Client: A phenylalanine in a loop of the target lies within the site my nanobody is meant to cover. The target is a PH domain-containing protein from Sordariomycetes.

Target sequence: MMKPLYNAFIRTHHITSRKKVQRLRHAAQVLQVDFVMLRFGGAPGLMYVESQSEEAVAEWVAAVHSLRYKDYRCLRKPSPVQAAEFGAQADANIAVERLGDGFHEIYSVAEFGKQIDLRGLRDWWQKAMGYKSE

Starting nanobody: QVQLQESGGGLVQAGGSLRLSCAASGNTSRIYKMGWYRQAPGKEREFVAAIFSGGSTKYADSVKGRFTISRDNAKNTVYLQMNSLKPEDTAVYYCASNFGRYWGQGTQVTVSS

Modelled complex:
């Protein structure tokens, strides 16, 4: 019982190529990644991935890198999520609006951040975005 | 999917102890976090304690030093040892996994003064 959760977080200038998004969707299917969401549209481009397979997360991130998005930065590299990164307040949140497993497109930074908060990673997210000091 | 079954609730006098169990069944390999939450009458459900896949734990401030969460991975079971119980600990206690993805049905804990 209980395996680690691995995740990663990527920022780009933008995400507007349907061809690239479809290649990433296909990669997630082949690699059996549990959850991906990306913020489609103009700046900033944001992508979040999680899986209980470290290799799946790492290979999916490599696929993103290979597509040469403008201003690509992996703000949180593939790694196990630490207990200290989970906030107690998120446990009390109602999970009704939390996106389930799969590949999701999101169209605002606010909604993207909300989904991270619903996963208990609000502090992790704020540090990654530069809203809060490391 | 995953099913969670709580047990061990009951009536206890203030200062007493109680141990709750949460047995998980089904696709338990999908669990990365197990936790306990409680809901007192007229109040919102609140976090009590959690244990993560690596063995790390977290506690609400109101229970630190009195409650201990532990696990037995071979039995797919998580425990909540509750010591030095107070009347304000009275609530329905729920086992949950993965930030509320799966919930048990709850077990009543009543602490009399």
């Amino acid at each position: 019982m209980m395996k680690p959760l691995y995740n990663a977080f990527i920022r780009t200038h933008h995400i507007t190529s349907r061809k690239k998004v479809q290649r990433l969707r296909h990669a997630a299917q082949v690699l059996q990644v549990d959850f991906v969401m990306l913020r489609f549209g103009g700046a900033p481009g944001l992508m979040y991935v999680e899986s209980q397979s470290e290799e799946a997360v790492a290979e999916w991130v490599a696929a993103v890198h290979s597509l040469r998005y403008k201003d690509y930065r992996c703000l949180r590299k593939p790694s196990p999520v630490q207990a200290a990164e989970f906030g107690a307040q998120a446990d009390a949140n109602i999970a009704v609006e939390r996106l389930g497993d799969g590949f999701h497109e999101i169209y605002s930074v606010a909604e993207f951040g909300k989904q991270i908060d619903l996963r208990g990673l609000r502090d992790w997210w704020q540090k990654a975005m530069g809203y809060k000091s490391e | 999917q995953v099913q969670l079954q709580e047990s061990g609730g009951g009536l206890v006098q203030a200062g007493g102890s109680l141990r709750l169990s949460c047995a998980a069944s089904g696709n338990t390999s999908r669990i990365y976090k197990m936790g306990w939450y409680r809901q007192a009458p007229g109040k919102e459900r609140e976090f009590v304690a959690a244990i993560f896949s690596g063995g790390s734990t977290k506690y609400a401030d109101s229970v630190k030093g009195r409650f201990t969460i532990s696990r037995d991975n071979a039995k797919n079971t998580v425990y909540l040892q509750m010591n030095s119980l107070k009347p304000e600990d009275t609530a329905v206690y729920y086992c949950a996994s993965n930030f509320g993805r799966y919930w048990g049905q709850g077990t009543q804990v009543t602490v009399s003064s």

Consultant: Every structure and outcome here is a computational prediction, not an assay result. Numbering runs sequentially along each chain, without an antibody scheme.

Client: The first trial changes binder serine 53 to leucine. In CDR2, the serine rests against target Met2, Lys3 and Pro4. Is that affinity-enhancing, affinity-reducing or neutral?

Consultant: Affinity-reducing, by prediction. The variant has no reliable placement, perhaps because leucine crowds the target's N-terminal segment. The starting design stays.

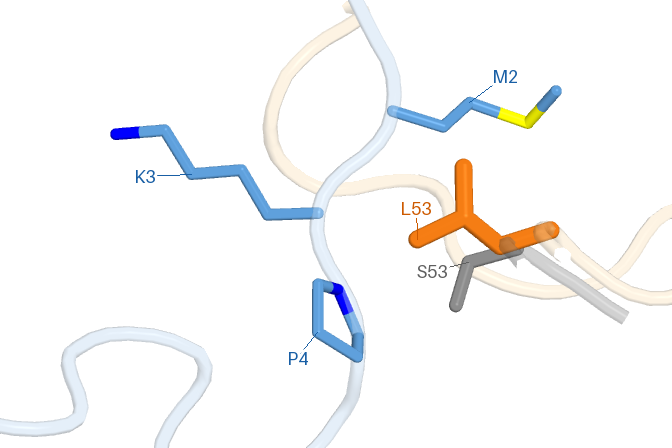
Serine 53 to leucine near target Met2, Lys3 and Pro4, with the old side chain gray, the new one orange and target residues blue. Throughout, dashed lines are the polar contacts of just the one model drawn; the text goes by what most predictions agree on, which may be fewer bonds.

Client: Do lysine 58 to leucine and phenylalanine 99 to valine help or harm? CDR2's Lys58 hydrogen-bonds to the target's Phe86 backbone, and CDR3's Phe99 touches target Phe86, Arg119 and Gly120.

Consultant: They harm predicted binding and are dropped. No dependable pose emerges. Losing the hydrogen bond may matter, but neither substitution can be singled out.

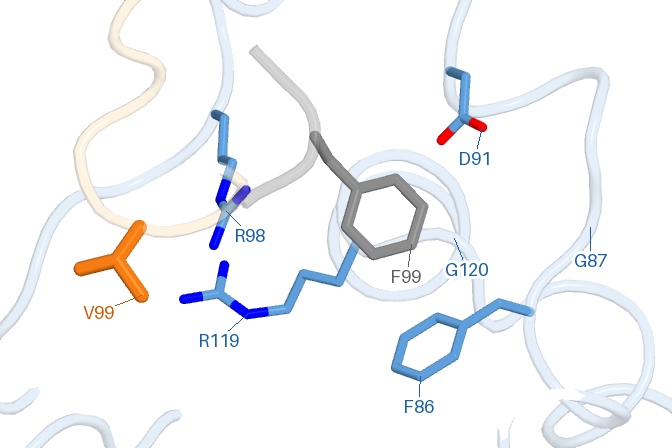
Phenylalanine 99 to valine, overlaid on the earlier pose, near target Phe86, Arg119 and Gly120.

Client: Weaker or stronger with arginine 101 to leucine? This CDR3 arginine has no consistent target contact.

Consultant: Much stronger in the model, making this the best design so far. Leu101 lies against target Arg98 and Gly100, while binder Arg30 gains a salt bridge to target Glu50. Leucine probably supplies packing while removing a positive charge near the target's arginine.

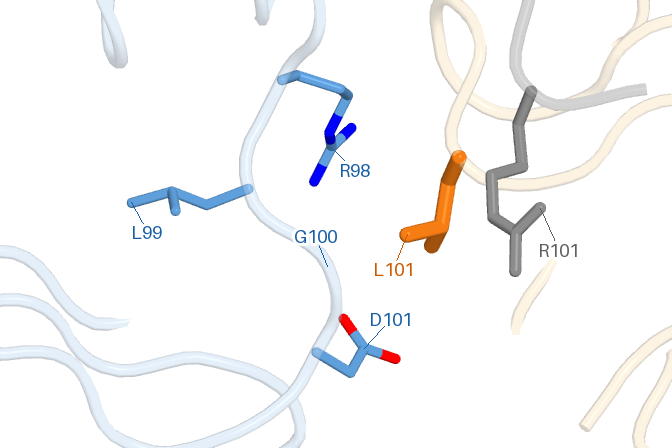
Arginine 101 to leucine beside target Arg98 and Gly100.

Client: How do lysine 33 to leucine, phenylalanine 52 to glutamate and leucine 101 to glycine alter the interaction? CDR1's Lys33 forms a salt bridge with target Asp91, CDR2's Phe52 touches target Ala83 and Phe86, and Leu101 has the contacts just described.

Consultant: The modelled interaction is diminished, so none is kept. The pose shifts, with Leu33 on target Phe86 and Glu52 on target Gln82 and Ala83. Gly101 only grazes the target, so lost leucine packing may contribute.

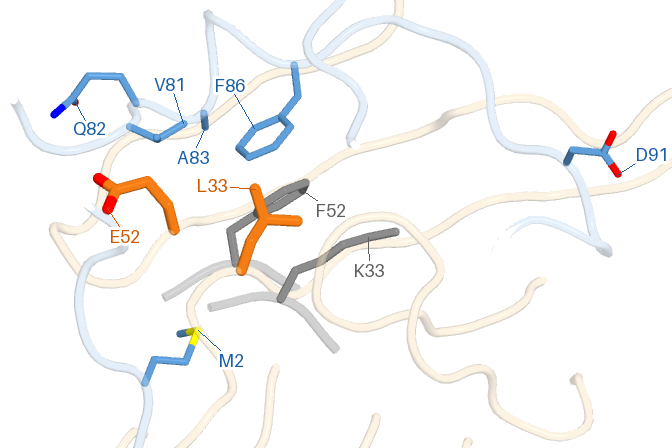
Phenylalanine 52 to glutamate and lysine 33 to leucine near target Gln82, Ala83, Phe86 and Asp91.

Client: Phenylalanine 52 to threonine with serine 53 to glycine: good idea or bad? The ring meets target Ala83 and Phe86, the serine target Met2 and Lys3.

Consultant: Good idea; predicted affinity rises, and both carry forward. Thr52 keeps the Ala83 contact, and Gly53 just brushes the target. Binder Tyr32 gains a hydrogen bond to target Arg98, though the bridge to target Glu50 goes. Smaller residues may let the binder settle differently.

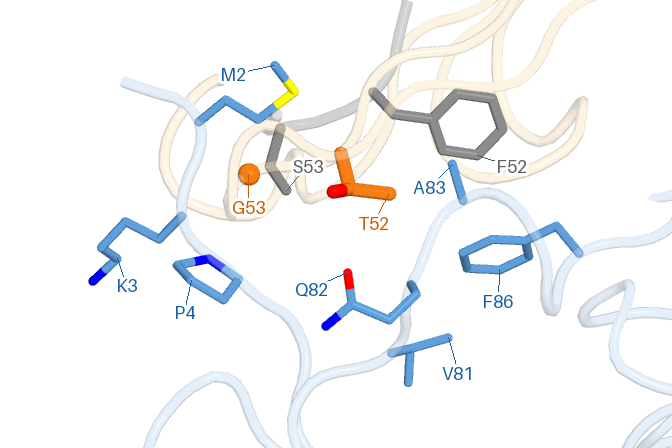
Phenylalanine 52 to threonine and serine 53 to glycine near target Met2, Lys3, Ala83 and Phe86.

Client: Classify glycine 54 to lysine. This CDR2 glycine skims target Pro4.

Consultant: Strongly affinity-reducing, as computed, and discarded. No convincing pose remains, suggesting that the loop needs glycine's flexibility or lacks room for lysine.

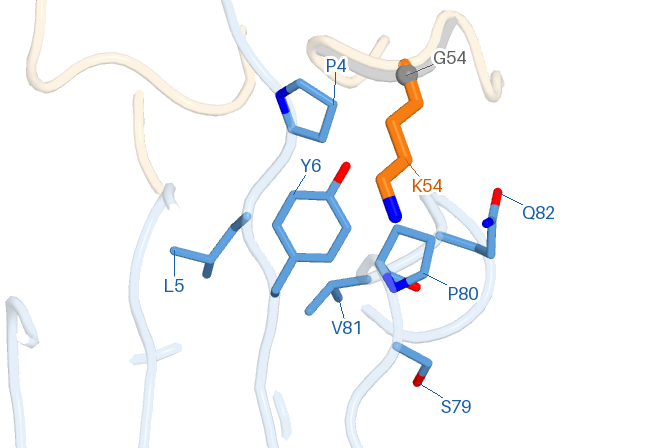
Glycine 54 to lysine, overlaid on the earlier pose, near target Pro4, Val81 and Gln82.

Client: Do serine 29 to aspartate, lysine 33 to alanine and phenylalanine 99 to valine help or harm? CDR1's Ser29 grazes target Met1, Lys3 and Gln52. Lys33 now rests on target Phe86, and Phe99 spans a target patch including Ile94, Leu118 and Arg119.

Consultant: They help predicted binding, giving the best design so far. Asp29 stays peripheral, while Ala33 and Val99 touch target Phe86, and Val99 also meets Arg119. Binder Ala50 and Thr52 now reach Phe86 too, so smaller side chains may cradle that ring better. The same valine appeared in a losing pair, so the credit belongs to the combination.

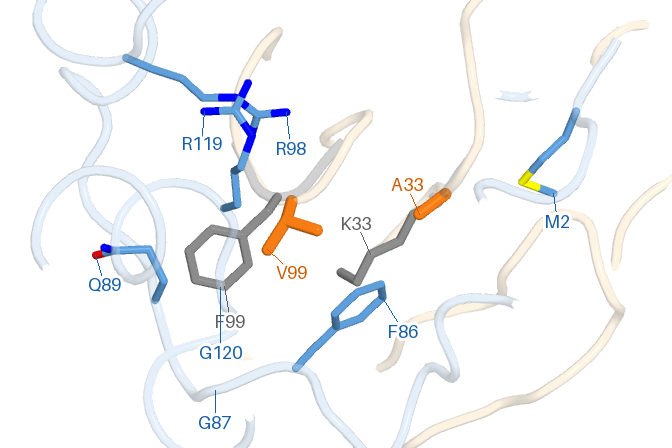
Phenylalanine 99 to valine and lysine 33 to alanine around target Phe86 and Arg119.

Client: Weaker or stronger with threonine 52 to valine, glycine 54 to glutamate and asparagine 98 to glycine? Thr52 touches target Ala83 and Phe86, Gly54 skims target Pro4, and the backbone of CDR3's Asn98 hydrogen-bonds to target Arg98.

Consultant: Far weaker in prediction, so all are dropped. The binder docks differently, with Val52 on target Gln32, Gly98 grazing target Glu59, and Glu54 without a steady partner. Replacing Gly54 is again a suspect, though not isolated here.

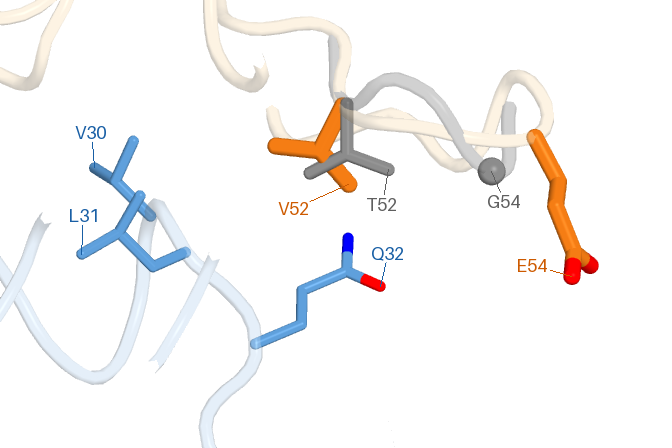
Threonine 52 to valine and glycine 54 to glutamate, with the old binder overlaid on the new pose, near target Val30, Leu31 and Gln32.

Client: How does glycine 53 to phenylalanine alter the interaction? The glycine lightly touches target Met2, Lys3 and Pro4.

Consultant: The computed interaction is greatly diminished, so glycine stays. Phe53 presses on target Met2 and Lys3, and new hydrogen bonds appear elsewhere. Those contacts don't explain the loss, but the earlier leucine also suggests that bulk fits poorly here.

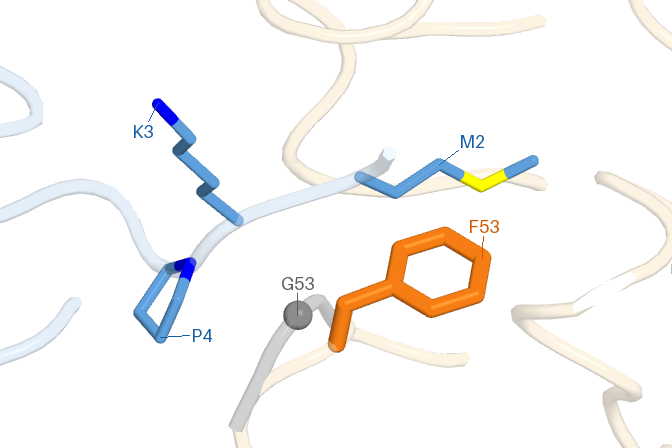
Glycine 53 to phenylalanine beside target Met2, Lys3 and Pro4.

Client: Tyrosine 32 to isoleucine: good idea or bad? This CDR1 tyrosine lies against target Leu5 and hydrogen-bonds to target Arg98.

Consultant: Bad idea; expected binding drops sharply, and tyrosine stays. Ile32 still meets Leu5, but target Arg98 loses its bonds to both this position and binder Asn98, which probably explains the cost.

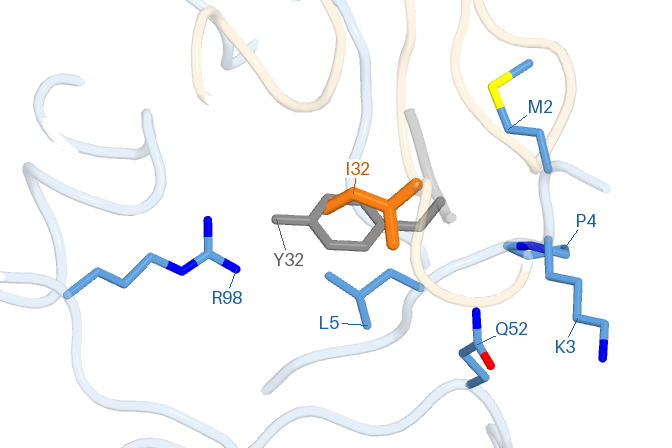
Tyrosine 32 to isoleucine near target Leu5 and Arg98.

Client: Classify tyrosine 32 to phenylalanine with glycine 100 to serine. Tyr32 has those same contacts, and CDR3's Gly100 brushes target Ile94.

Consultant: Strongly affinity-reducing in the model, and not kept. Phe32 retains target Leu5 but lacks the hydroxyl that bonds to Arg98. That is a plausible cause, although Ser100, grazing target Gln89 and Ile94, may contribute, and binder Val99 loses target Arg119.

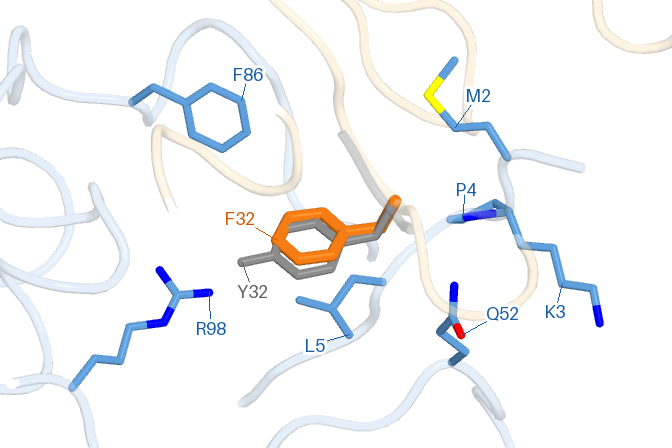
Tyrosine 32 to phenylalanine near target Leu5, Phe86 and Arg98.

Client: Do aspartate 29 to phenylalanine and valine 99 to serine help or harm? Asp29 skims target Met1, Lys3 and Gln52, while Val99 contacts target Phe86 and Arg119.

Consultant: They harm predicted binding severely and are dropped. No trustworthy pose results. Serine may be too small and polar beside target Phe86, but the added ring could also be responsible.

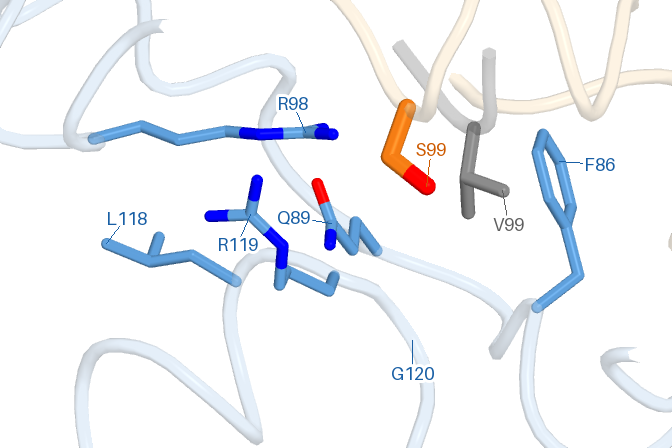
Valine 99 to serine near target Phe86 and Arg119.

Client: Weaker or stronger with valine 99 to proline alone, starting from those same valine contacts?

Consultant: Weaker, as modelled, so valine stays. Pro99 touches target Phe86, Arg119 and Gly120, so lost local packing isn't the explanation. Proline may constrain CDR3, and binder Arg30 loses its hydrogen bond to target Gln52.

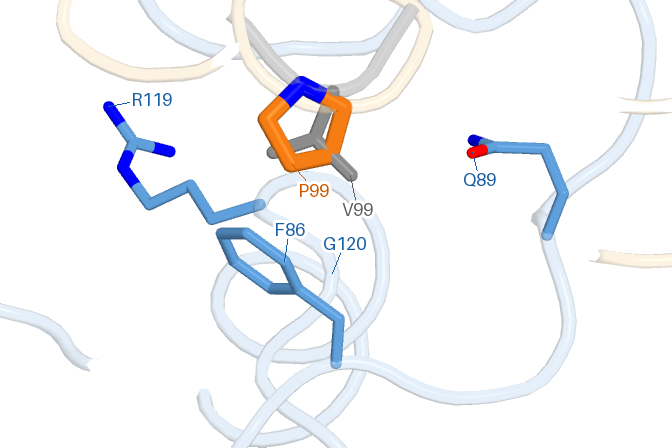
Valine 99 to proline beside target Phe86, Arg119 and Gly120.

Client: How do tyrosine 32 to lysine and leucine 101 to phenylalanine alter the interaction? Tyr32 engages target Leu5 and Arg98, and Leu101 now sits against target Ala95 and Arg98.

Consultant: The predicted interaction is greatly diminished, and neither is kept. The binder relocates, with Lys32 against target Glu55 and Glu59, and Phe101 brushing target Arg23. Changing two partners of target Arg98 probably undermines the earlier pose.

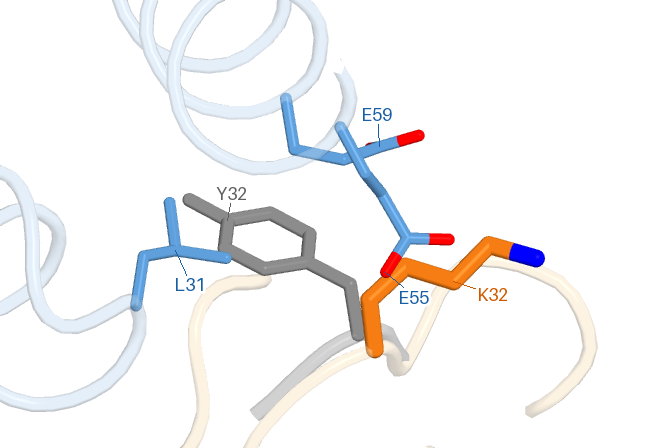
Tyrosine 32 to lysine, with the old binder overlaid on the new pose, near target Glu55 and Glu59.

Client: Arginine 30 to asparagine, alanine 50 to tryptophan and isoleucine 51 to phenylalanine: good idea or bad? CDR1's Arg30 forms salt bridges with target Asp34 and Asp101 and bonds to target Gln52. In CDR2, Ala50 touches target Phe86 and Ile51 grazes target Met2.

Consultant: Neither, really. Predicted binding holds about steady, and the best design so far stays. Asn30 loses the bridges and only brushes Gln52, while Trp50 meets target Phe86 and Phe51 meets Met2. Added packing may offset the lost polar contacts.

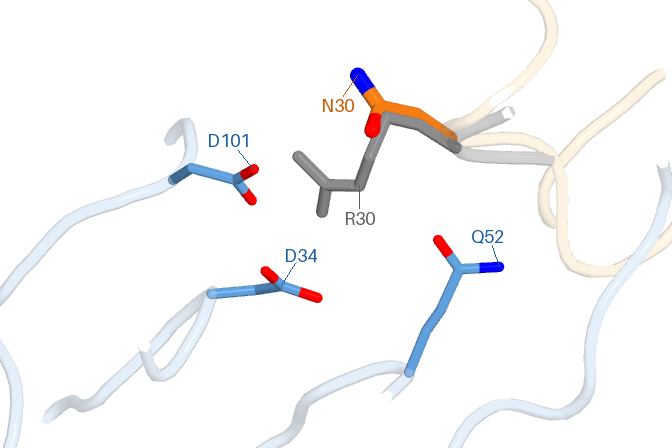
Arginine 30 to asparagine near target Asp34, Gln52 and Asp101.

Client: Classify glycine 53 to methionine with lysine 58 to leucine. Gly53 skims target Met2, Lys3 and Pro4. Lys58 touches target Ala83 and Ala84 and bonds to the Phe86 backbone.

Consultant: Affinity-reducing by prediction, and dropped. Met53 lies against the residues glycine skimmed, while Leu58 keeps only target Ala83. Both crowding and the lost hydrogen bond could contribute.

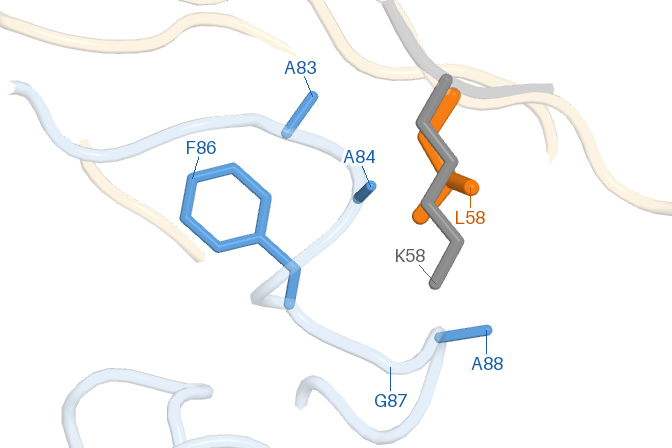
Lysine 58 to leucine near target Ala83, Ala84 and Phe86.

Client: Do alanine 33 to leucine and glycine 53 to tyrosine help or harm? Ala33 contacts target Phe86, and Gly53 skims that same N-terminal stretch.

Consultant: They harm computed binding greatly, and neither stays. Leu33 still touches target Phe86, but binder Ala50 and Thr52 lose it, while Tyr53 meets target Met2 and Lys3. The added bulk probably disturbs the fit around Phe86.

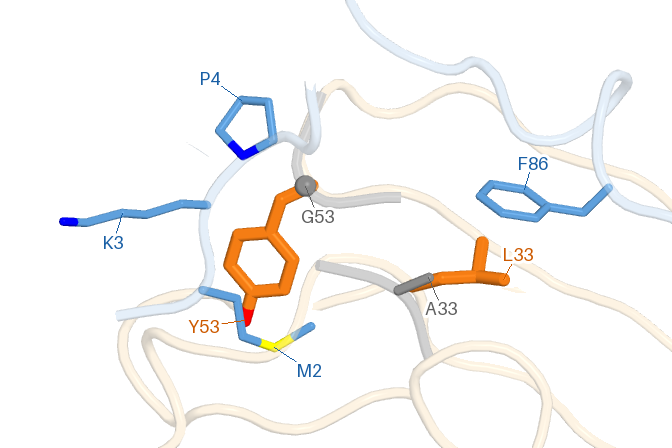
Glycine 53 to tyrosine and alanine 33 to leucine near target Met2, Lys3 and Phe86.

Client: Which design is best overall?

Consultant: The one combining serine 29 to aspartate, lysine 33 to alanine, phenylalanine 52 to threonine, serine 53 to glycine, phenylalanine 99 to valine and arginine 101 to leucine. It is predicted to bind far better than the start, with a confidently modelled interface.

Final sequence: QVQLQESGGGLVQAGGSLRLSCAASGNTDRIYAMGWYRQAPGKEREFVAAITGGGSTKYADSVKGRFTISRDNAKNTVYLQMNSLKPEDTAVYYCASNVGLYWGQGTQVTVSS

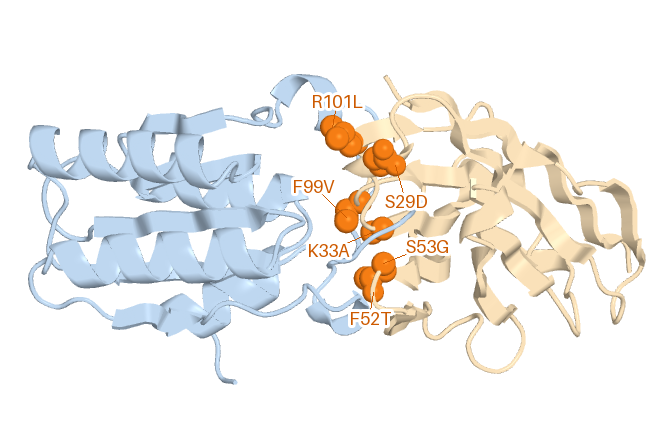
The final complex, with the target pale blue, the binder pale orange and side chains that differ from the start as orange spheres.

Client: What does this target want from a binder?

Consultant: The predictions favor compact side chains at binder positions 33, 52 and 99 around target Phe86, with Lys58 bonding to its backbone. At target Arg98, they favor the binder's Tyr32 hydroxyl, Asn98 backbone and nonpolar Leu101. Along the target's N-terminus, binder Ile31 and Met34 supply packing, and glycines suit positions 53 and 54. Binder Arg30 pairs with target aspartates, though packing elsewhere may compensate for its loss. The predictions argue against bulk at 53 or 54, replacing Tyr32, and proline at 99.